Side-chain substitutions in a nanobody against a CoA-binding domain

The target is a CoA-binding domain-containing protein from Bacteroidota, with the sequence: MKDTTLVMGASENVQRYSNMAIRKLLSHNHKVKAFGIRGGEVEGVTIEKLPVHCDIIDTVTLYLNPTNQKPYYDYILGLKPRRVIFNPGTENSELQNLLKENNISFEEACTLVLLSTNQY

The starting binder is a nanobody, numbered sequentially along its chain: EVQLVESGGGVVQPGGSLRLSCAASGFTLSKVPTYWYRQAAGIERELIASITKRGRAYYVDSVKGRFTISRDNSENTMYLQMNSLRAEDTGLYYCAALILEPDDDWDDGLRQYWGQGTLVTVSS

Modelled complex:
Amino acid sequence: MKDTTLVMGASENVQRYSNMAIRKLLSHNHKVKAFGIRGGEVEGVTIEKLPVHCDIIDTVTLYLNPTNQKPYYDYILGLKPRRVIFNPGTENSELQNLLKENNISFEEACTLVLLSTNQY
Amino acid sequence: EVQLVESGGGVVQPGGSLRLSCAASGFTLSKVPTYWYRQAAGIERELIASITKRGRAYYVDSVKGRFTISRDNSENTMYLQMNSLRAEDTGLYYCAALILEPDDDWDDGLRQYWGQGTLVTVSS
């Protein structure tokens, strides 16, 4: 069964790294769920405007700045992912401390780099 | 104004070495992730190495063990040491930086800046 990745901060704008991440995740045969306040669709993946219940999420990849992460702390913790990836510009020690307290792994990395280097 | 300027490209024999430099201005290299890409004729530009702001390096399989990315923070310069060069390494080499722009939307606001490229030719 392929791992499911939740992209938080997703966008239909092809110039955004969150958009590129969805496309590259799909091309590497990962299942993708997406959340972004503007909504939309990327290669068959619906971008949900509100945080919806997801049964099993292996990885949460963040394309939200620390301020915009704050409303979603409890949501992210409740997903109980194997890991959370903090893409460049999204690093947040407050959420990282919460993740540590809840035994959720995290890393500061670019999702596109991890995919390109086969380290995803 | 953000600028990236590559240098150090040239013609080298197979098995040889080159050191590429990427001089940065308008931002601090150690505060953002930075990258080396290469582009062979007729092929899309491809990532070959990156270094995070914390100093962690990543390499694609084709260059692992032969190339080393590094930076000198006092010179605000990134390097790519290329050893055991092969004909397949021929191409334009670009450095790039991923910089967070002032955010006018909820989106991530990240922008990638590119240098002009430096040509590496590996030939007998």

All structures and effects on binding described here are computed estimates, and none has been tested by experiment.

The first step makes L100→D/L110→Y in the binder's CDR3, and predicted binding is greatly weakened relative to the starting design. Beforehand, L110 rests against target Y17 and P88, while L100 only grazes target G89. The variant cannot be placed reliably on the target, so its contacts are unknown. A new charge or a bulkier ring may disturb this packing, but their effects cannot be separated. The starting sequence remains the working design, on which the next substitutions are made.

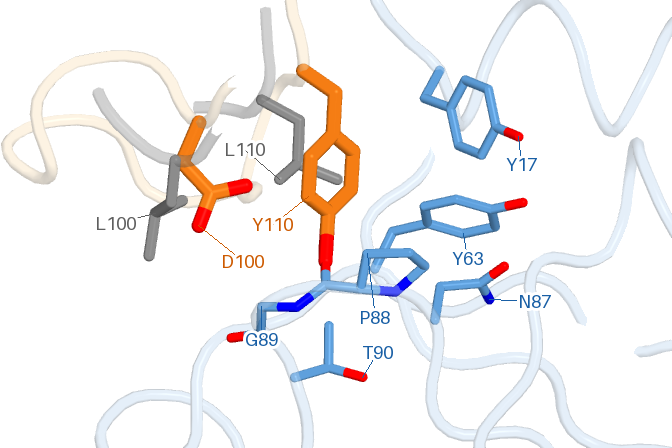
L100→D/L110→Y near target Y17, P88 and G89, with old side chains in gray, new ones in orange and target residues in blue. Throughout, dashed lines are the polar contacts of just the one model drawn; the text counts only contacts that most of the models share.

Once K53→N/L100→S is introduced, binding is expected to decrease, and the pair is set aside. K53, in CDR2, lies against target E91 and forms a salt bridge with it, which a shorter, neutral asparagine cannot do. That loss is a plausible cause, although serine also removes nonpolar surface at position 100, and the modeled complex is too uncertain to show either effect.

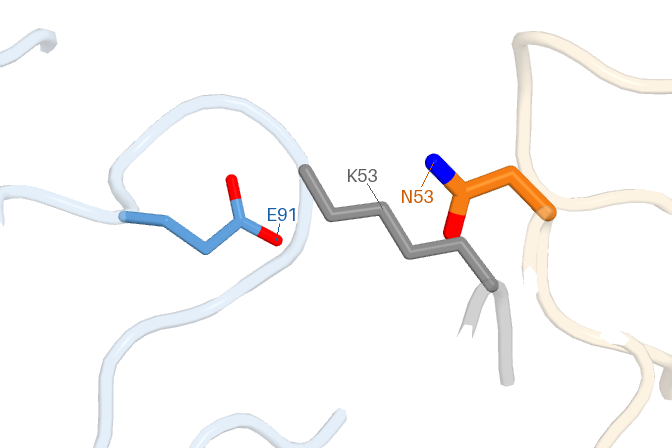
K53→N beside target E91.

The pair R56→K/W106→F seems to help predicted binding and enters the working design. In CDR2, R56 only brushes target E107 and Q119, and lysine makes no lasting contact. In CDR3, W106 occupies a pocket formed by target G9, F35, G36, I37, L64 and N68, whereas phenylalanine settles against Y63, L64, N65, G89 and T90. Binder D107 also loses its salt bridge to target R16. The loop appears to rearrange, but the contacts do not explain the gain or assign it to either substitution.

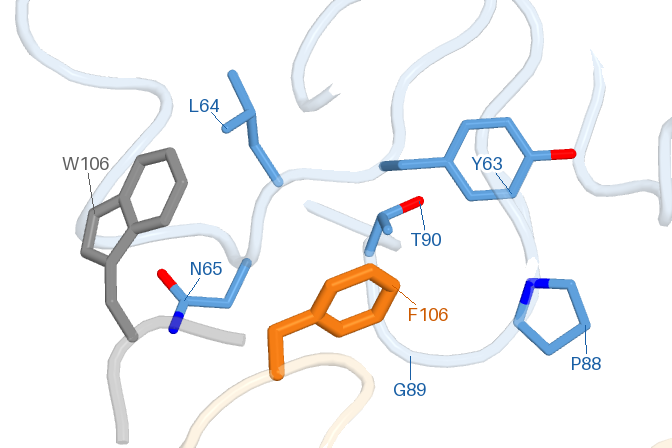
W106→F among target Y63, L64, N65 and T90, with the old binder laid onto the new pose.

For K53→R/D107→E, predicted binding is essentially unchanged, and the working design stands. Arginine still lies against target E91 but moves the salt bridge to target E108. D107 rests on target R16 and hydrogen-bonds to the backbone of Y17, whereas the longer glutamate only skims R16, S18 and Y63. Both substitutions preserve charge, which may be why they are tolerated.

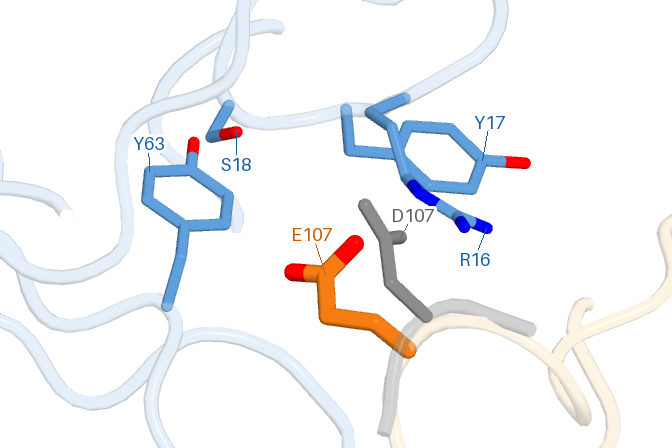
D107→E near target R16, Y17, S18 and Y63.

With Y35→K/Y58→D, binding is expected to fall sharply, and the variant is dropped. Both binder tyrosines lie on target V113, and Y58 extends over L114, T117 and Q119. No dependable pose emerges after the change. The likely difficulty is that two aromatic rings give way to charged groups, which are costly to strip of water against a largely nonpolar helix.

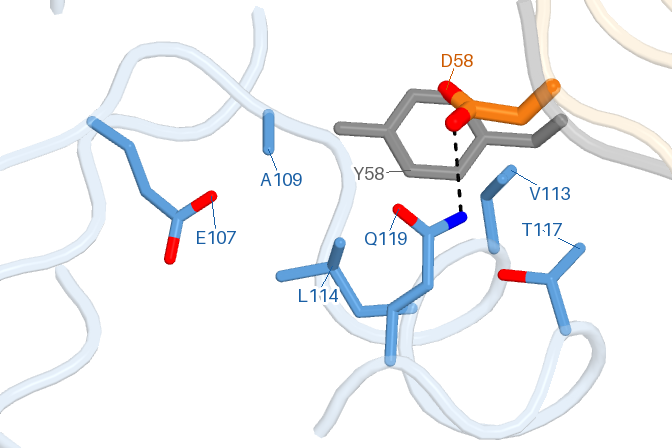
Y58→D beside target V113, L114, T117 and Q119.

The pair D107→E/G109→N seems to matter little for predicted binding and is not retained. This time glutamate contacts target G9, S11 and R16 and forms a salt bridge with R16, in place of the aspartate's hydrogen bond to the Y17 backbone. Asparagine just reaches target R16, where glycine has no steady contact. The gains and losses may roughly cancel.

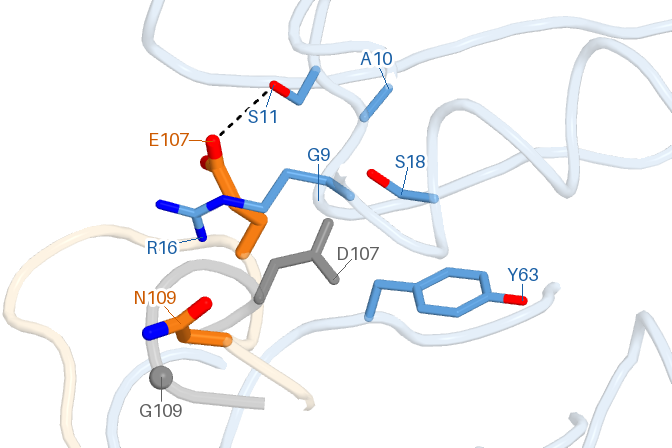
D107→E/G109→N near target G9, S11 and R16, with the old binder laid onto the new pose.

For D108→V/Q112→E, predicted binding is greatly improved, and both substitutions are carried forward. D108 offers a salt bridge to target R16. Valine instead nestles against target Y63, L64, N65 and T90, while its backbone hydrogen-bonds to R16 and to the backbone of Y63. E112 turns a glancing contact with target Y17 into a hydrogen bond.

The surrounding loop changes too: binder D103 gains a salt bridge to target R16, binder D105 rests against that arginine, and F106 now sits in the pocket at target G9. A compact nonpolar residue at 108 plausibly lets CDR3 seat more closely while neighboring acids take over the charge pairing, although E112 may share the credit.

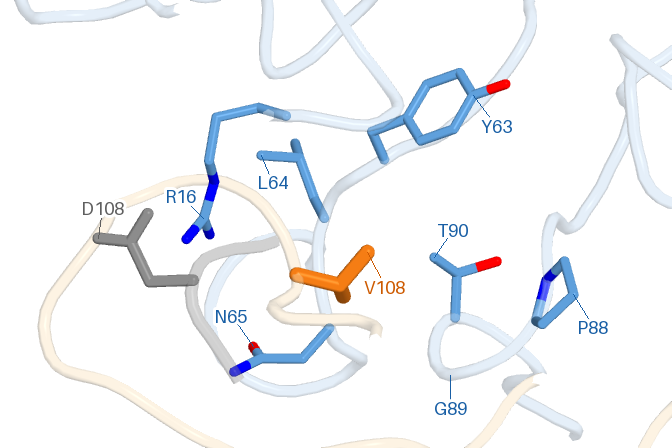
D108→V among target R16, Y63, L64, N65 and T90, with the old binder laid onto the new pose.

Once F106→N/V108→I is made, binding is expected to drop steeply, so the working design is kept. F106 fills the pocket of target G9, F35, G36, I37, L64, N68 and Y72, with a backbone hydrogen bond to N68. Asparagine retains only the contact with I37. Isoleucine reproduces the valine's packing and backbone bonds, so the emptied pocket is the more probable cause.

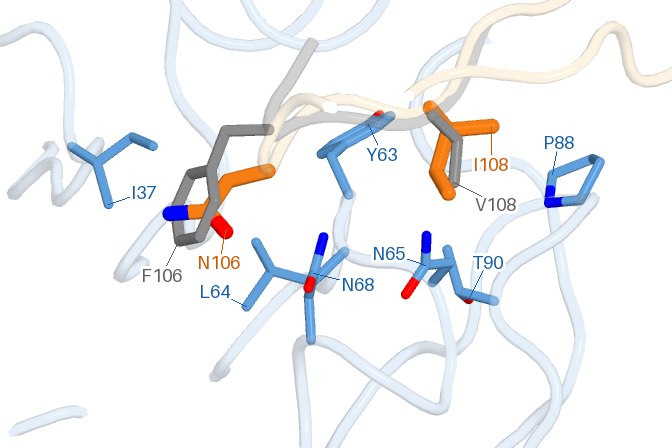
F106→N/V108→I near target I37, Y63, L64 and N68.

The pair D105→I/L110→F seems to hurt predicted binding and is discarded. D105 forms salt bridges with target R16 and R38, whereas isoleucine merely leans on R16. Phenylalanine keeps the leucine's partners, target Y17 and P88, but binder L98, D107 and V108 lose their respective contacts with target P88, S18 and L64. Both the lost charge pairing and a loop displaced by the larger ring could contribute.

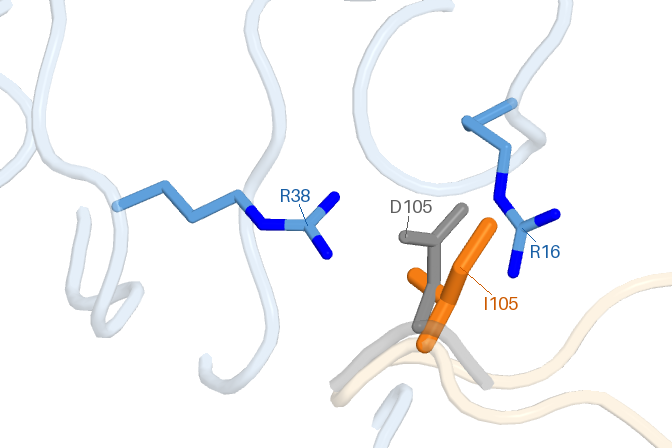
D105→I beside target R16 and R38.

For P33→L/G109→N, predicted binding is improved, and the variant becomes the working design. In CDR1, leucine keeps the proline's contact with target P88 and also reaches C110, a suitable neighbor for a nonpolar side chain. N109 lies against target R16 and hydrogen-bonds to it, where glycine hardly makes contact. Binder Y35, L98 and D105 give up packing against target V113, P88 and R16, respectively. Either substitution could be responsible, since the earlier neutral result with G109→N comes from a different pairing and background.

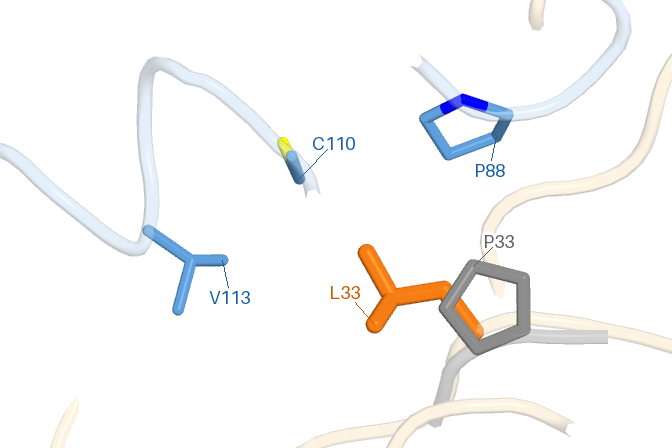
P33→L near target P88, C110 and V113.

With S50→L/E112→H, binding is expected to decrease greatly, and neither substitution is kept. Locally, little looks amiss: leucine touches target V113 as serine does, histidine packs against and hydrogen-bonds to target Y17, and binder Y35 regains V113. However, binder K53, R54 and Y58 lose their packing against target E91, E108 and V113, respectively. This suggests that a larger residue at position 50 pushes the rest of CDR2 out of place.

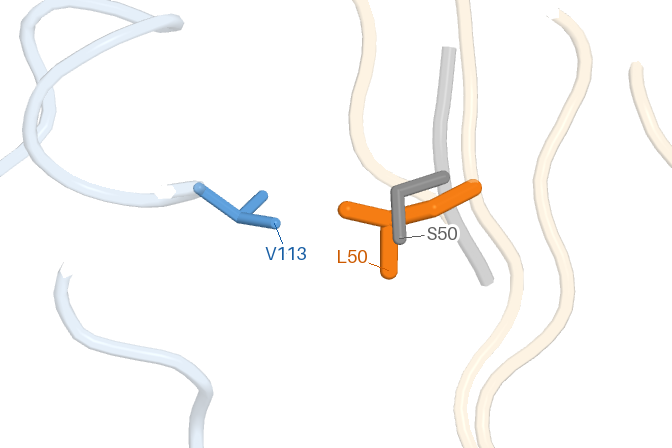
S50→L beside target V113.

The pair S50→D/L98→S appears to harm predicted binding and is also left out. Aspartate stays against target V113, placing a charge beside a nonpolar side chain. Serine keeps the leucine's contact with target Y17 and adds a hydrogen bond, though it offers less nonpolar surface. Binder Y35 returns to V113, but K53 no longer packs against target E91, and N109 loses its hydrogen bond to target R16. Added polarity at either position may underlie the decline.

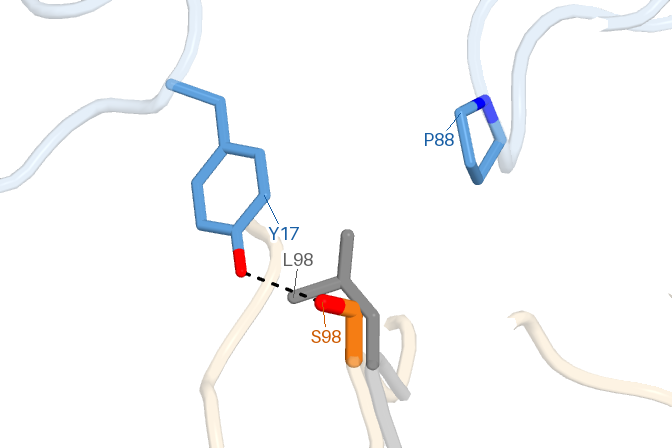
L98→S near target Y17 and P88.

For S50→W/D105→L, predicted binding is much weakened, and the working design stands. Tryptophan spreads over target A109, V113 and L114, and binder L47, Y59 and V60 gain contacts at target T117 or Q119. Yet binder Y58 loses V113 and L114, and L33 loses target C110, as though the large ring displaces them. Leucine at 105 also forfeits the salt bridges to target R16 and R38. The added contacts apparently do not repay those lost.

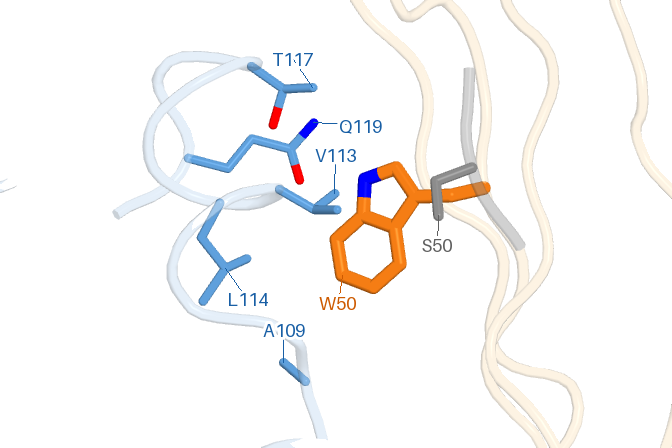
S50→W beside target A109, V113 and L114.

Once Y58→L/N109→D is introduced, binding is expected to decrease, and the pair is not adopted. Leucine keeps target T117 and Q119 but misses V113 and L114, and binder S50 also leaves V113, although V60 gains target T117. D109 forms a salt bridge with target R16 while binder D105 loses its own, so the extra acid may simply compete for the same partner. Poorer coverage of the helix is a reasonable explanation.

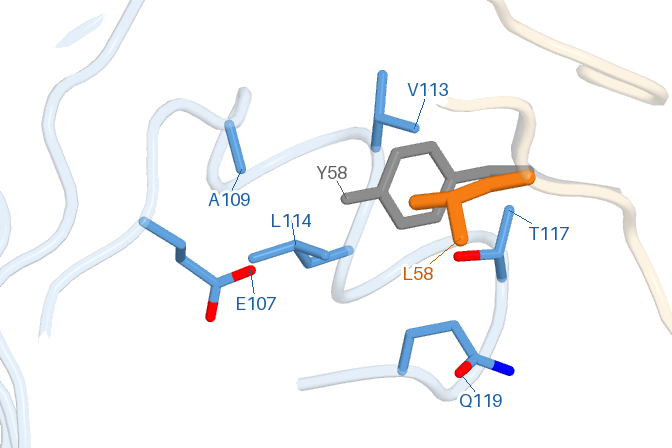
Y58→L near target V113, L114, T117 and Q119.

The pair Y58→R/F106→W seems to make little difference to predicted binding, so the working design is unchanged. Tryptophan makes the same pocket contacts as phenylalanine, including the backbone bond to target N68, which suggests that either ring fits. Arginine gives up target V113 and T117 but keeps L114 and Q119, adding a salt bridge to target E107 and a hydrogen bond to Q119. These bonds, with binder V60 now on T117, may offset the lost packing.

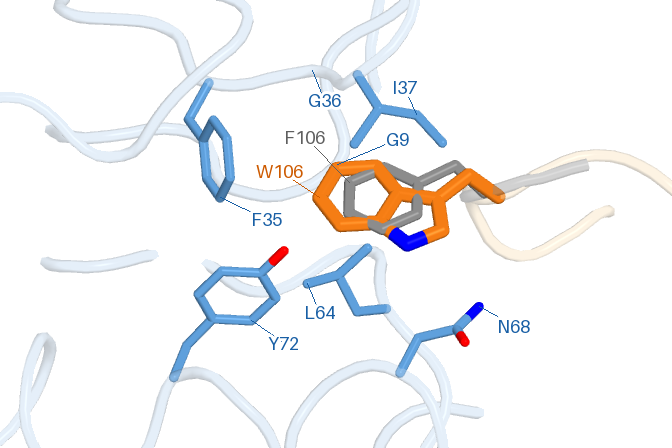
F106→W among target G9, F35, I37, L64, N68 and Y72.

For L100→N/F106→T, predicted binding is weakened, and the variant is rejected. Asparagine preserves the leucine's contact with target G89, but threonine leaves the aromatic ring's pocket and rests on target R16. Binder D107 also loses its salt bridge and backbone bond to R16 and its hydrogen bond to target S18. As with asparagine at 106, a small polar residue seems unable to anchor this part of the loop.

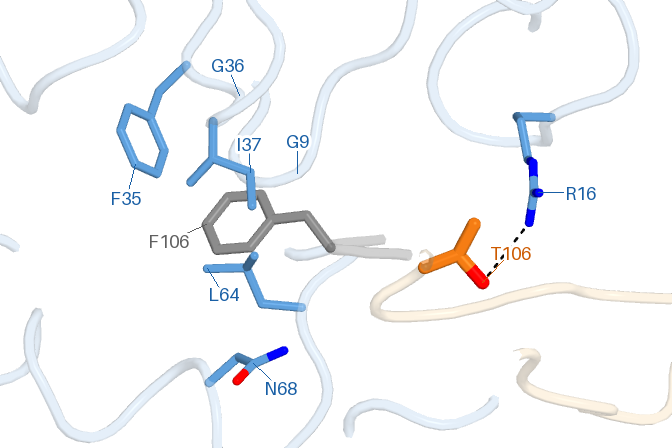
F106→T near target G9, R16, F35, I37 and L64.

The best design overall carries P33→L/R56→K/W106→F/D108→V/G109→N/Q112→E and is predicted to bind far better than the starting nanobody, with a confidently modeled interface. Its sequence is: EVQLVESGGGVVQPGGSLRLSCAASGFTLSKVLTYWYRQAAGIERELIASITKRGKAYYVDSVKGRFTISRDNSENTMYLQMNSLRAEDTGLYYCAALILEPDDDFDVNLREYWGQGTLVTVSS

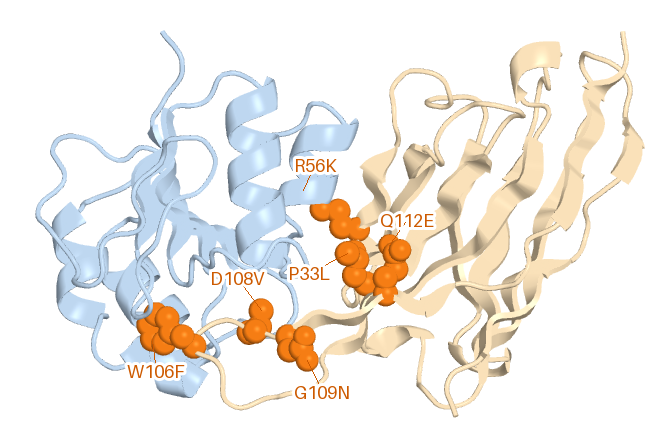
The whole final complex, with the target in pale blue, the binder in pale orange and side chains that differ from the start as orange spheres.

Against this target, the predictions favor a CDR3 that combines nonpolar anchors with acidic neighbors. Binder position 106 is best served by an aromatic ring in the pocket around target F35, I37 and L64, and position 108 by a compact nonpolar residue such as valine against target Y63 and T90. Aspartates at 103, 105 and 107 and asparagine at 109 surround target R16, with D105 also reaching R38. Leucines at 33, 98 and 110 together cover target Y17, P88 and C110.

In CDR2, the predictions favor a small neutral residue at 50, basic residues at 53 and 54 facing target E91 and E108, and tyrosine at 58 across the helix bearing V113 and L114, with arginine a possible alternative. They disfavor bulk or negative charge at 50, small polar residues at 106, nonpolar replacements for D105, and leucine or aspartate at 58. Because every substitution is made alongside another, these preferences remain inferences from paired outcomes and modeled contacts.